Engineer: The target is a bacterial glyoxalase: MSKPSARPGTIGWVDLTGPNAGTLKDFYAAVVGWQAEAVPVDDHQDYAVGPPGADPVAGICHDLPPNQGLPAQWLIYIHVLDLDAAVRACLDHGGEVLRPAQSEQAPRFAVIRDPVGAVCALYQADPLQTQQAGDTT

The starting minibinder is: GRLRSIASLFALFPAAAEFFAGQPRFARPLAIFGYYLEQFDPDDPESVERMRRLVRGFKALARRAKRSSPRYAELEKLLEEILSQ

Predicted structure:
Amino acid sequence: MSKPSARPGTIGWVDLTGPNAGTLKDFYAAVVGWQAEAVPVDDHQDYAVGPPGADPVAGICHDLPPNQGLPAQWLIYIHVLDLDAAVRACLDHGGEVLRPAQSEQAPRFAVIRDPVGAVCALYQADPLQTQQAGDTT
Amino acid sequence: GRLRSIASLFALFPAAAEFFAGQPRFARPLAIFGYYLEQFDPDDPESVERMRRLVRGFKALARRAKRSSPRYAELEKLLEEILSQ
């Protein structure tokens, strides 16, 4: 069993954004038995959640800057080789961008809606591609 | 102010870049840190206090990743330098 690194097309993470991550994590603890690990952020906590005794399987996050406006949905993160190209292809094929890719100033992901209304996140999977695209000057 | 982006920080600390940037579970905490790093104002006490909290959280996140590296001590020094700008 190998650990495939960030191969394009794989689903690498899942998270949920809402107005109160603490309330949401309690909801899912009651419904599916998840336990939560606090992820300290600014003056509050987001959560990594999963079955007791296992590595976390998902995140539950507040809708605070810069994560405001994300839809209250479970978002899978699909790894892509070139995020700008993937976003362009999304637009060219009838999708829309709900959250544009971040600049080089932040980790790069985008949130898209496909032509039938399903929402997911795209995450740039290759740090070497990011370094090559980031210009040598 | 010299360091104003996650990309600049990762250029100086490739081990952190390799670990955090390659794992989408860290995308949201890193986005928050980068957002406030770009806006950091050392002359604004609220900005300083927020950055201090974010630096503390980022250090805790790095330690929980169970990544042992001499470069993480350098990362801690760099984060303290950001606070002293």
């Amino acid at each position: 069993m190998s650990k495939p690194s960030a191969r394009p097309g794989t689903i690498g993470w899942v998270d949920l954004t809402g107005p109160n991550a603490g309330t949401l994590k309690d909801f899912y603890a009651a419904v599916v038995g998840w336990q939560a690990e606090a992820v300290p952020v600014d003056d509050h906590q987001d959560y990594a959640v999963g079955p007791p005794g296992a590595d976390p399987v998902a995140g539950i996050c507040h809708d605070l800057p810069p994560n405001q406006g994300l839809p209250a949905q479970w978002l899978i993160y699909i790894h892509v080789l070139d995020l700008d190209a993937a976003v362009r292809a999304c637009l060219d094929h009838g999708g829309e961008v709900l959250r544009p890719a971040q600049s080089e100033q932040a980790p790069r992901f985008a949130v898209i809606r496909d032509p039938v209304g399903a929402v997911c996140a795209l995450y740039q999977a290759d740090p070497l591609q990011t370094q090559q695209a980031g210009d040598t000057t | 102010g010299r360091l104003r982006s996650i990309a600049s920080l990762f250029a100086l600390f490739p081990a952190a870049a390799e670990f955090f940037a390659g794992q989408p579970r860290f995308a949201r905490p890193l986005a928050i840190f980068g957002y406030y790093l770009e806006q950091f104002d050392p002359d604004d006490p609220e900005s300083v206090e927020r950055m201090r909290r974010l630096v503390r959280g980022f250090k805790a996140l790095a330690r929980r990743a169970k990544r042992s590296s001499p470069r993480y001590a350098e990362l801690e020094k760099l984060l303290e330098e950001i606070l002293s700008q």

All structures and outcomes here come from a prediction model and may differ from real binding.

The first mutant changes the binder's F to S at position 20, R to F at 28, A to I at 31 and E to L at 38. How does it fare?

Analyst: Predicted binding is much weaker, and the model cannot place it reliably. In the starting design, R28 on helix 2 forms a salt bridge with target D15 and hydrogen bonds with target T17 and N67. Phenylalanine can do neither, a plausible cause, though the other changes may contribute.

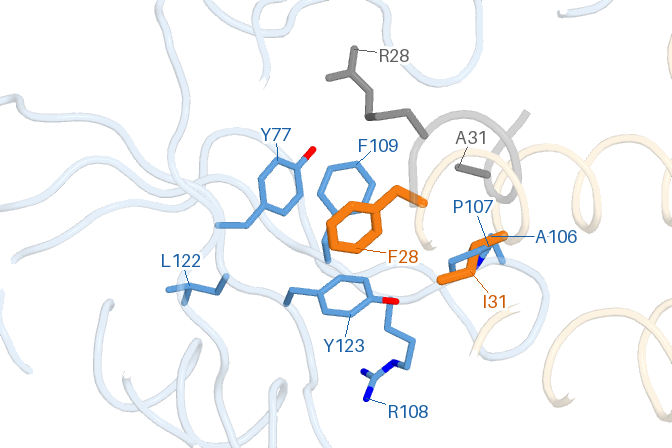
R to F at 28 and A to I at 31, overlaid on the earlier pose near target Y77, P107 and F109, with old side chains gray, new ones orange and the target blue. Dashes in these pictures mark polar contacts in a single prediction; only those that persist from model to model count as bonds in the text.

Engineer: What about R to Y at position 64, on helix 3?

Analyst: It is a poorer predicted binder, with an uncertain pose. R64 pairs with target E37, and a neutral tyrosine probably cannot replace that attraction. The starting sequence remains the working design.

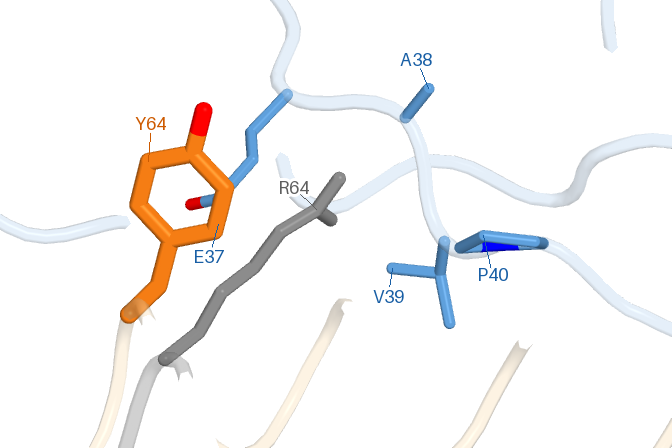
R to Y at 64, overlaid on the earlier pose near target E37 and V39.

Engineer: And R to Y at position 50, on the same helix?

Analyst: That is a large predicted loss, again without a dependable pose. R50 lies against target D42 and forms a salt bridge with it, so this acidic loop may need a positive partner.

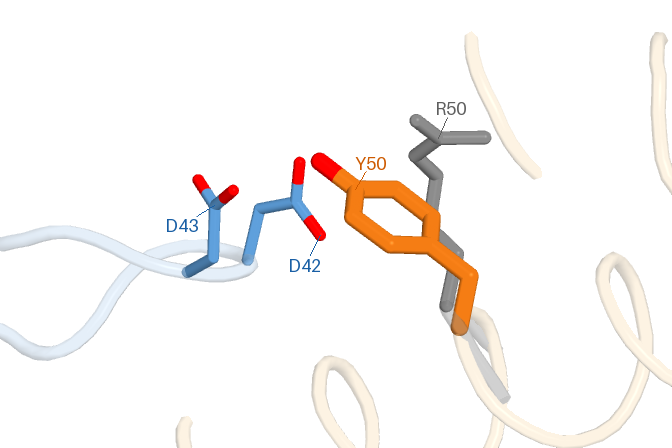
R to Y at 50, overlaid on the earlier pose beside target D42 and D43.

Engineer: Next are P to V at position 24, Y to F at 35 and Y to A at 36.

Analyst: The combination is computed to be unfavorable, and its placement is unclear. On helix 2 of the working design, P24 nestles against target G12, W13, H79 and Y123, Y35 covers target P65 and P66, and Y36 only grazes P65. Disturbed packing could explain it, but no single change can be blamed.

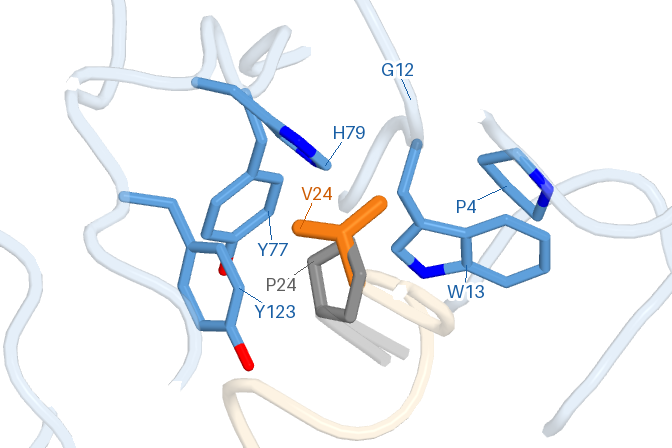
P to V at 24, with target G12, W13, H79 and Y123.

Engineer: What does P to R at position 14 do?

Analyst: Predicted binding is stronger, and this becomes the working design. Neither residue steadily touches the target from this spot on helix 1. Elsewhere, binder R25 gains a salt bridge to target E37, while binder A21 loses its backbone hydrogen bond to target Y123 and R28 leaves target F109. Removing a proline may help the helix, but the contacts give no clear explanation.

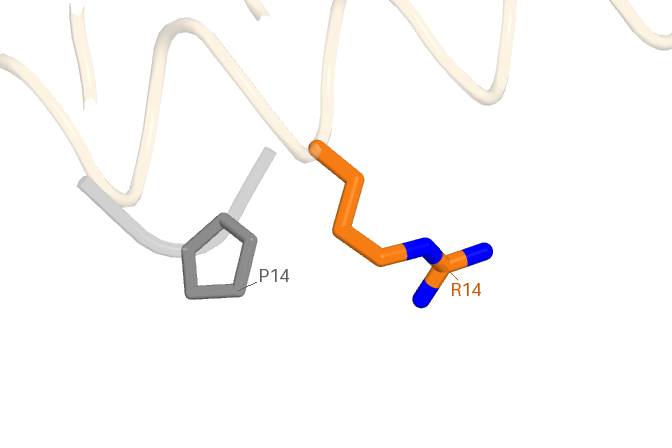
P to R at 14, with the old binder overlaid on the new pose and no target residue close enough to draw.

Engineer: How about A to M at position 27, on helix 2?

Analyst: This is a predicted gain, and it carries forward. Alanine sits against target P107, F109 and Y123. Methionine reaches target W13, Y77 and H79 while staying on Y123, to which its backbone now hydrogen bonds. The pose shifts, bringing binder F13 and A17 onto target P107 and A31 onto target F109, while P24 gives up some packing. A long, flexible, nonpolar side chain seems to fill this aromatic patch better.

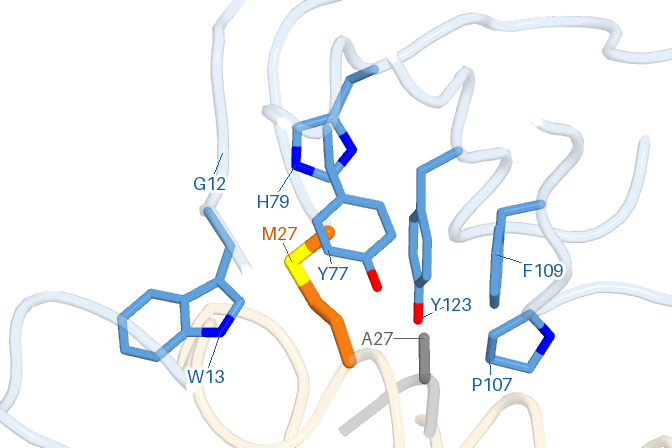
A to M at 27, among target W13, Y77, H79 and Y123.

Engineer: Further along that helix, what about E to D at position 38?

Analyst: Predicted binding is essentially unchanged, so E stays. Glutamate hydrogen bonds to the backbone of target E104 and Q105. The shorter aspartate keeps the E104 bond and also bonds to target S103 and Q105, while binder Y35 loses its backbone bond to S103. This loop appears to accept either acid.

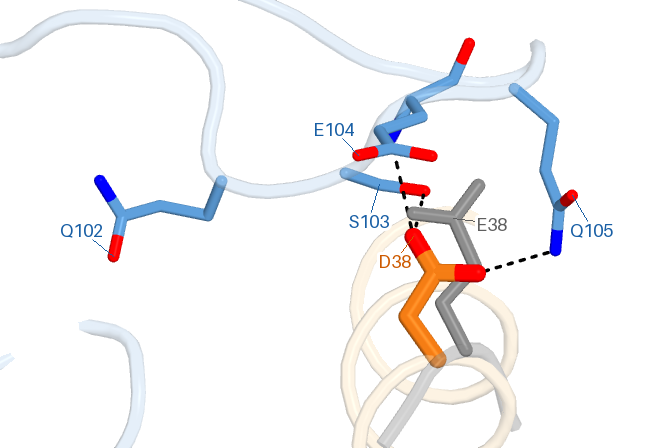
E to D at 38, beside target S103, E104 and Q105.

Engineer: And R to K at position 28?

Analyst: The change is computed to be neutral, and R is retained. Lysine preserves the salt bridge to target D15, the hydrogen bonds to target T17 and Y77 and the packing on target F109, though not that on target C61 and N67. A positive, hydrogen-bonding tip seems to matter more than arginine's exact shape.

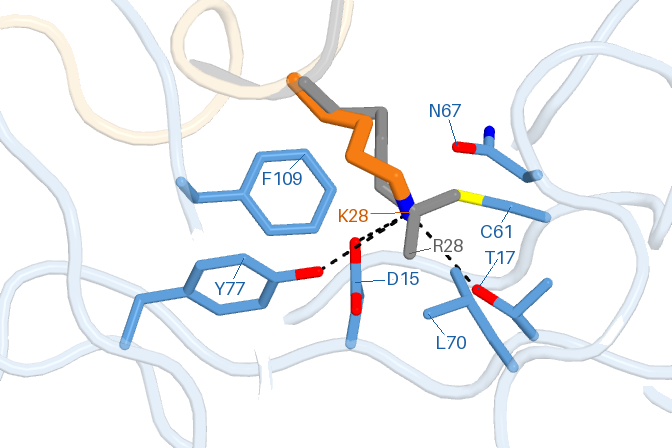
R to K at 28, with target D15, T17, Y77 and F109.

Engineer: The next mutant has F to L at position 13, R to K at 53 and L to F at 61.

Analyst: It is a much poorer predicted binder. Position 13 moves from target A106 and P107 to Q105. On helix 3, K53 pairs with target D43 instead of D42, and F61 keeps target V39 but loses P40. Binder M27 also loses target W13, H79 and its backbone bond to Y123. That loosening may matter, but its source cannot be singled out.

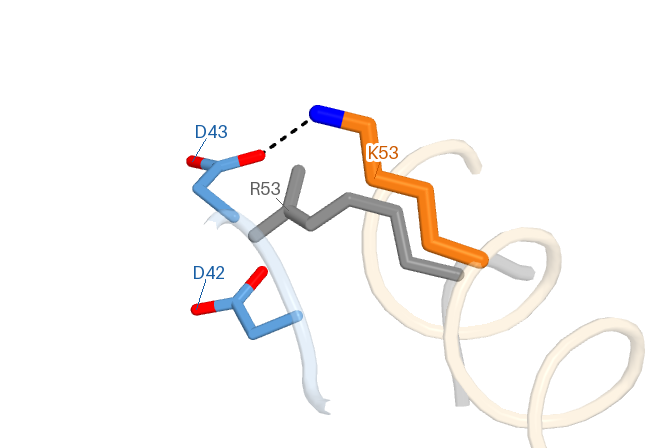
R to K at 53, beside target D42 and D43.

Engineer: What about A to I at position 21, G to K at 22, Y to H at 35 and R to Y at 53?

Analyst: Together they are computed to be strongly unfavorable, leaving no trustworthy pose. Tyrosine cannot reproduce R53's salt bridge to target D42, and histidine may cover target P66 and Q102 less well than Y35. The binder's loop residues 21 and 22 have little target contact, though replacing glycine could strain the turn. Any of these may contribute.

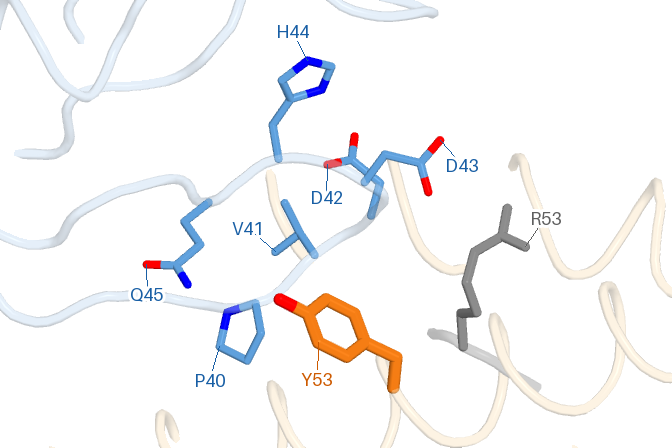
R to Y at 53, near target V41, D42 and D43.

Engineer: Now take R to Q at position 25, E to D at 38, A to Q at 60 and A to H at 65.

Analyst: This is a better predicted binder and the new working design. Q25 keeps arginine's packing on target W13, A48 and P56 but gives up the salt bridge to target E37. H65, on helix 3, hydrogen bonds to E37 where alanine made no steady contact. D38 bonds to the target's S103 to Q105 loop, and Q60, like alanine, only brushes target P40. Binder F10 and F26 also settle onto target Q105 and V39, respectively. D38 was neutral alone, so the benefit probably involves the other changes.

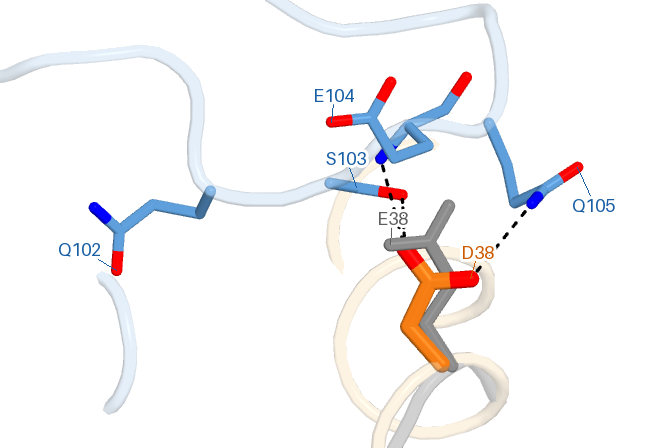
E to D at 38, with target Q102, S103, E104 and Q105.

Engineer: What happens with E to A at position 49?

Analyst: There is no clear predicted gain or loss, and E remains. Neither side chain steadily contacts the target from this helix 3 position. Binder F10 and D38 lose some packing, apparently at little cost.

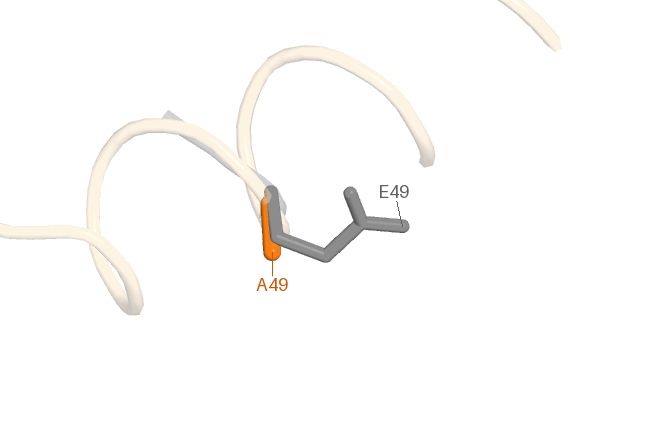
E to A at 49, with no target residue near enough to draw.

Engineer: And R to E at position 14, R to A at 53 and Q to N at 60?

Analyst: Predicted binding is far weaker. In the working design, R14 now hydrogen bonds to the backbone of target A106, and glutamate loses that bond. A53 scarcely reaches target D42, abandoning the salt bridge and the packing on target D43, while N60 loses a marginal touch on target P40. Losing positive charge against an acidic surface is a plausible cause, though the effects are not separable.

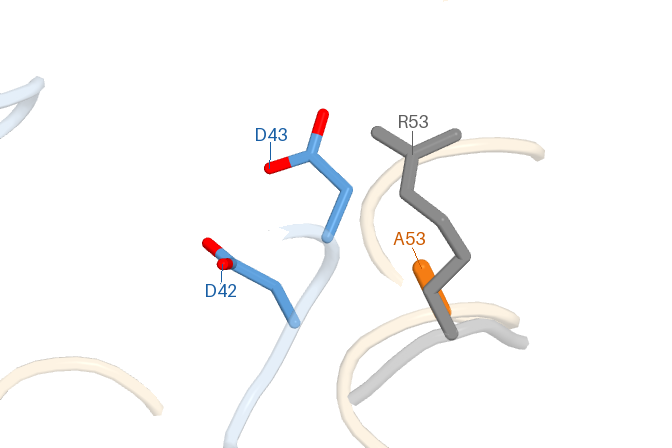
R to A at 53, opposite target D42 and D43.

Engineer: How about F to H at position 13, E to R at 18 and P to A at 29?

Analyst: The set is computed to be favorable and joins the working design. H13 keeps target Q105 but releases A106 and P107, and binder M27 picks up P107. Position 18 has no steady target contact before or after, and A29 touches target V39 and V41 less than proline did. The contacts do not account for the gain. Added positive charge or a more regular helix 2 might.

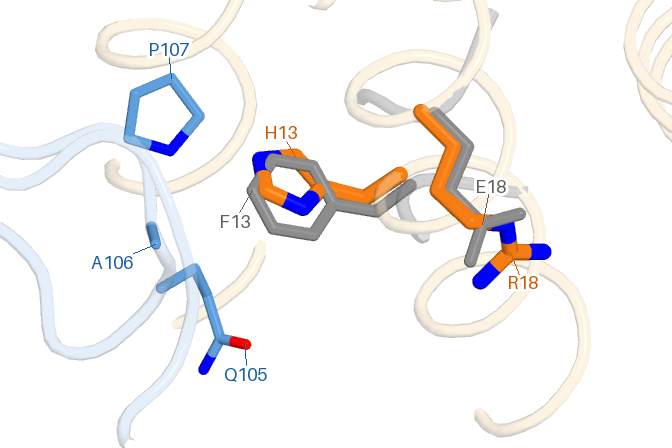
F to H at 13 and E to R at 18, with target Q105, A106 and P107.

Engineer: What does R to H at position 50 do?

Analyst: It gives a predicted loss. Histidine still lies against target D42, but a hydrogen bond replaces the salt bridge, and binder L54 and R28 lose packing on target V41 and N67, respectively. Like the tyrosine mutant, this suggests that D42 prefers a charged partner to a largely neutral ring.

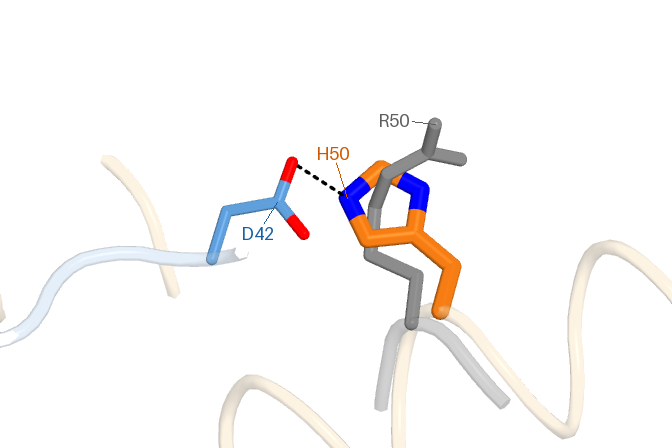
R to H at 50, beside target D42.

Engineer: Next come M to L at position 27, R to Y at 28, L to E at 30 and Y to F at 35.

Analyst: The predicted loss is large, and no reliable pose emerges. Y28 removes the charge facing target D15, E30 puts an acid where leucine rests on target P107, L27 reshapes the side chain in the aromatic patch, and F35 drops a hydroxyl near target P66 and Q102. Both mutants with an aromatic residue at 28 fare badly, but neither isolates it.

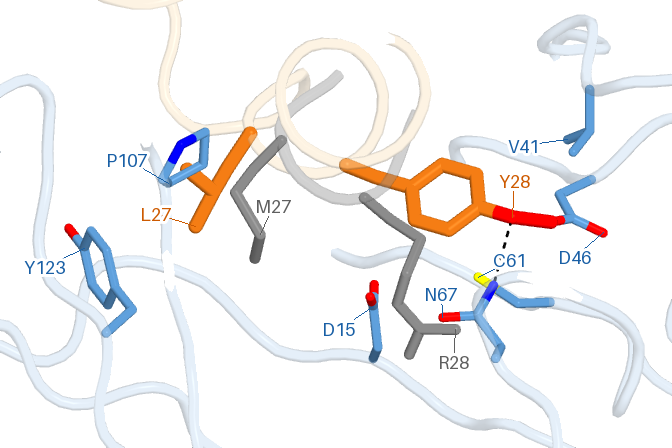
R to Y at 28 and M to L at 27, near target D15, C61, N67 and Y123.

Engineer: And F to M at position 26, on helix 2?

Analyst: Predicted binding is weaker. Phenylalanine rests against target V39, whereas methionine makes only glancing contact. The broad, rigid ring probably covers that nonpolar side chain better.

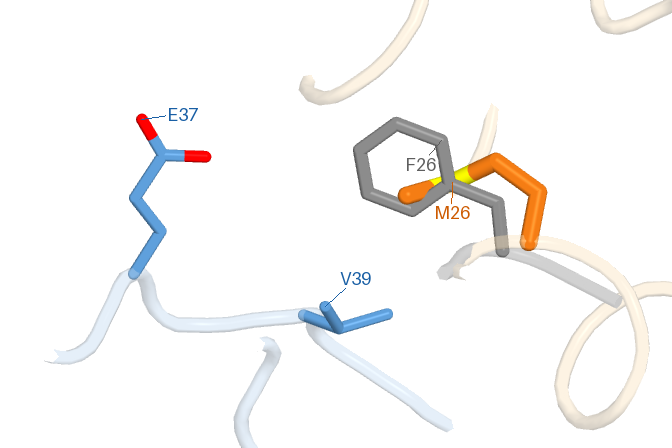
F to M at 26, near target E37 and V39.

Engineer: What about Q to E at position 60?

Analyst: Predicted binding stays about level, so Q is kept. Glutamate loses the contact glutamine now makes with target P40, while binder D38 regains packing on target S103. Position 60 seems peripheral.

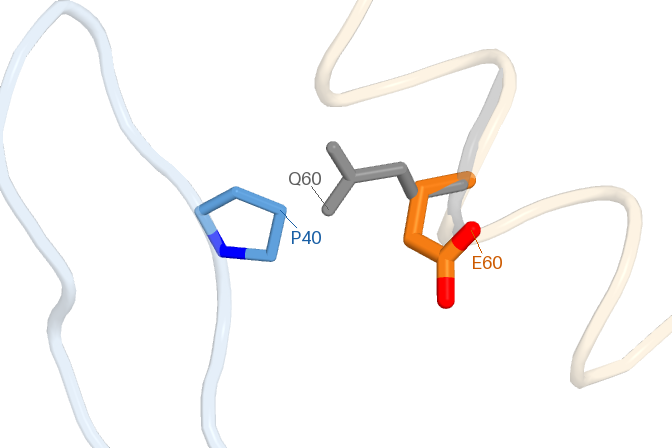
Q to E at 60, near target P40.

Engineer: How do Q to R at position 25, M to I at 27 and R to E at 56 fare?

Analyst: They make a poorer predicted binder. R25 keeps its packing and restores the salt bridge to target E37. I27 holds target W13, Y77 and Y123 but loses P107, and position 56 makes no steady contact either way. The shorter, branched isoleucine or the charge reversal at 56 may outweigh the restored pairing.

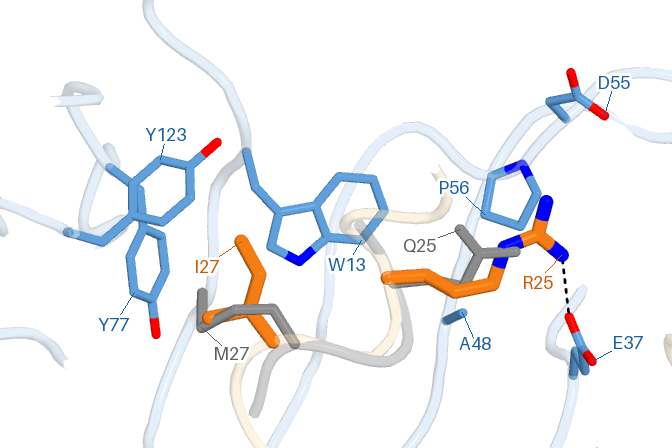
M to I at 27 and Q to R at 25, with target W13, E37, Y77 and Y123.

Engineer: Which design is best overall, and what does this target want?

Analyst: The best is the working design, a far better predicted binder than the start, with a confidently modelled interface. It carries H13, R14, R18, Q25, M27, A29, D38, Q60 and H65: GRLRSIASLFALHRAAARFFAGQPQFMRALAIFGYYLDQFDPDDPESVERMRRLVRGFKQLARRHKRSSPRYAELEKLLEEILSQ

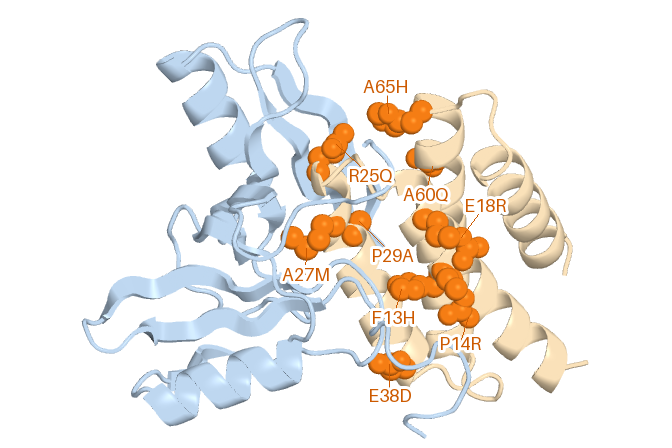
The final complex, with the target pale blue, the binder pale orange and side chains that differ from the start as orange spheres.

Analyst: The predictions favor nonpolar packing from helix 2: methionine at 27 against target W13, Y77, P107 and Y123, and phenylalanine at 26 on target V39. They also favor positive partners for the target's acids, with arginine or lysine at 28 for D15, arginines at 50 and 53 for D42, and arginine at 64 for E37. Support for 53 comes only from combined changes. Either acid at 38 suits the target's S103 to Q105 loop, and positions 49 and 60 tolerate the substitutions tried. The main things to avoid are replacing those positive residues with aromatic or small side chains and thinning the packing at 26 and 27.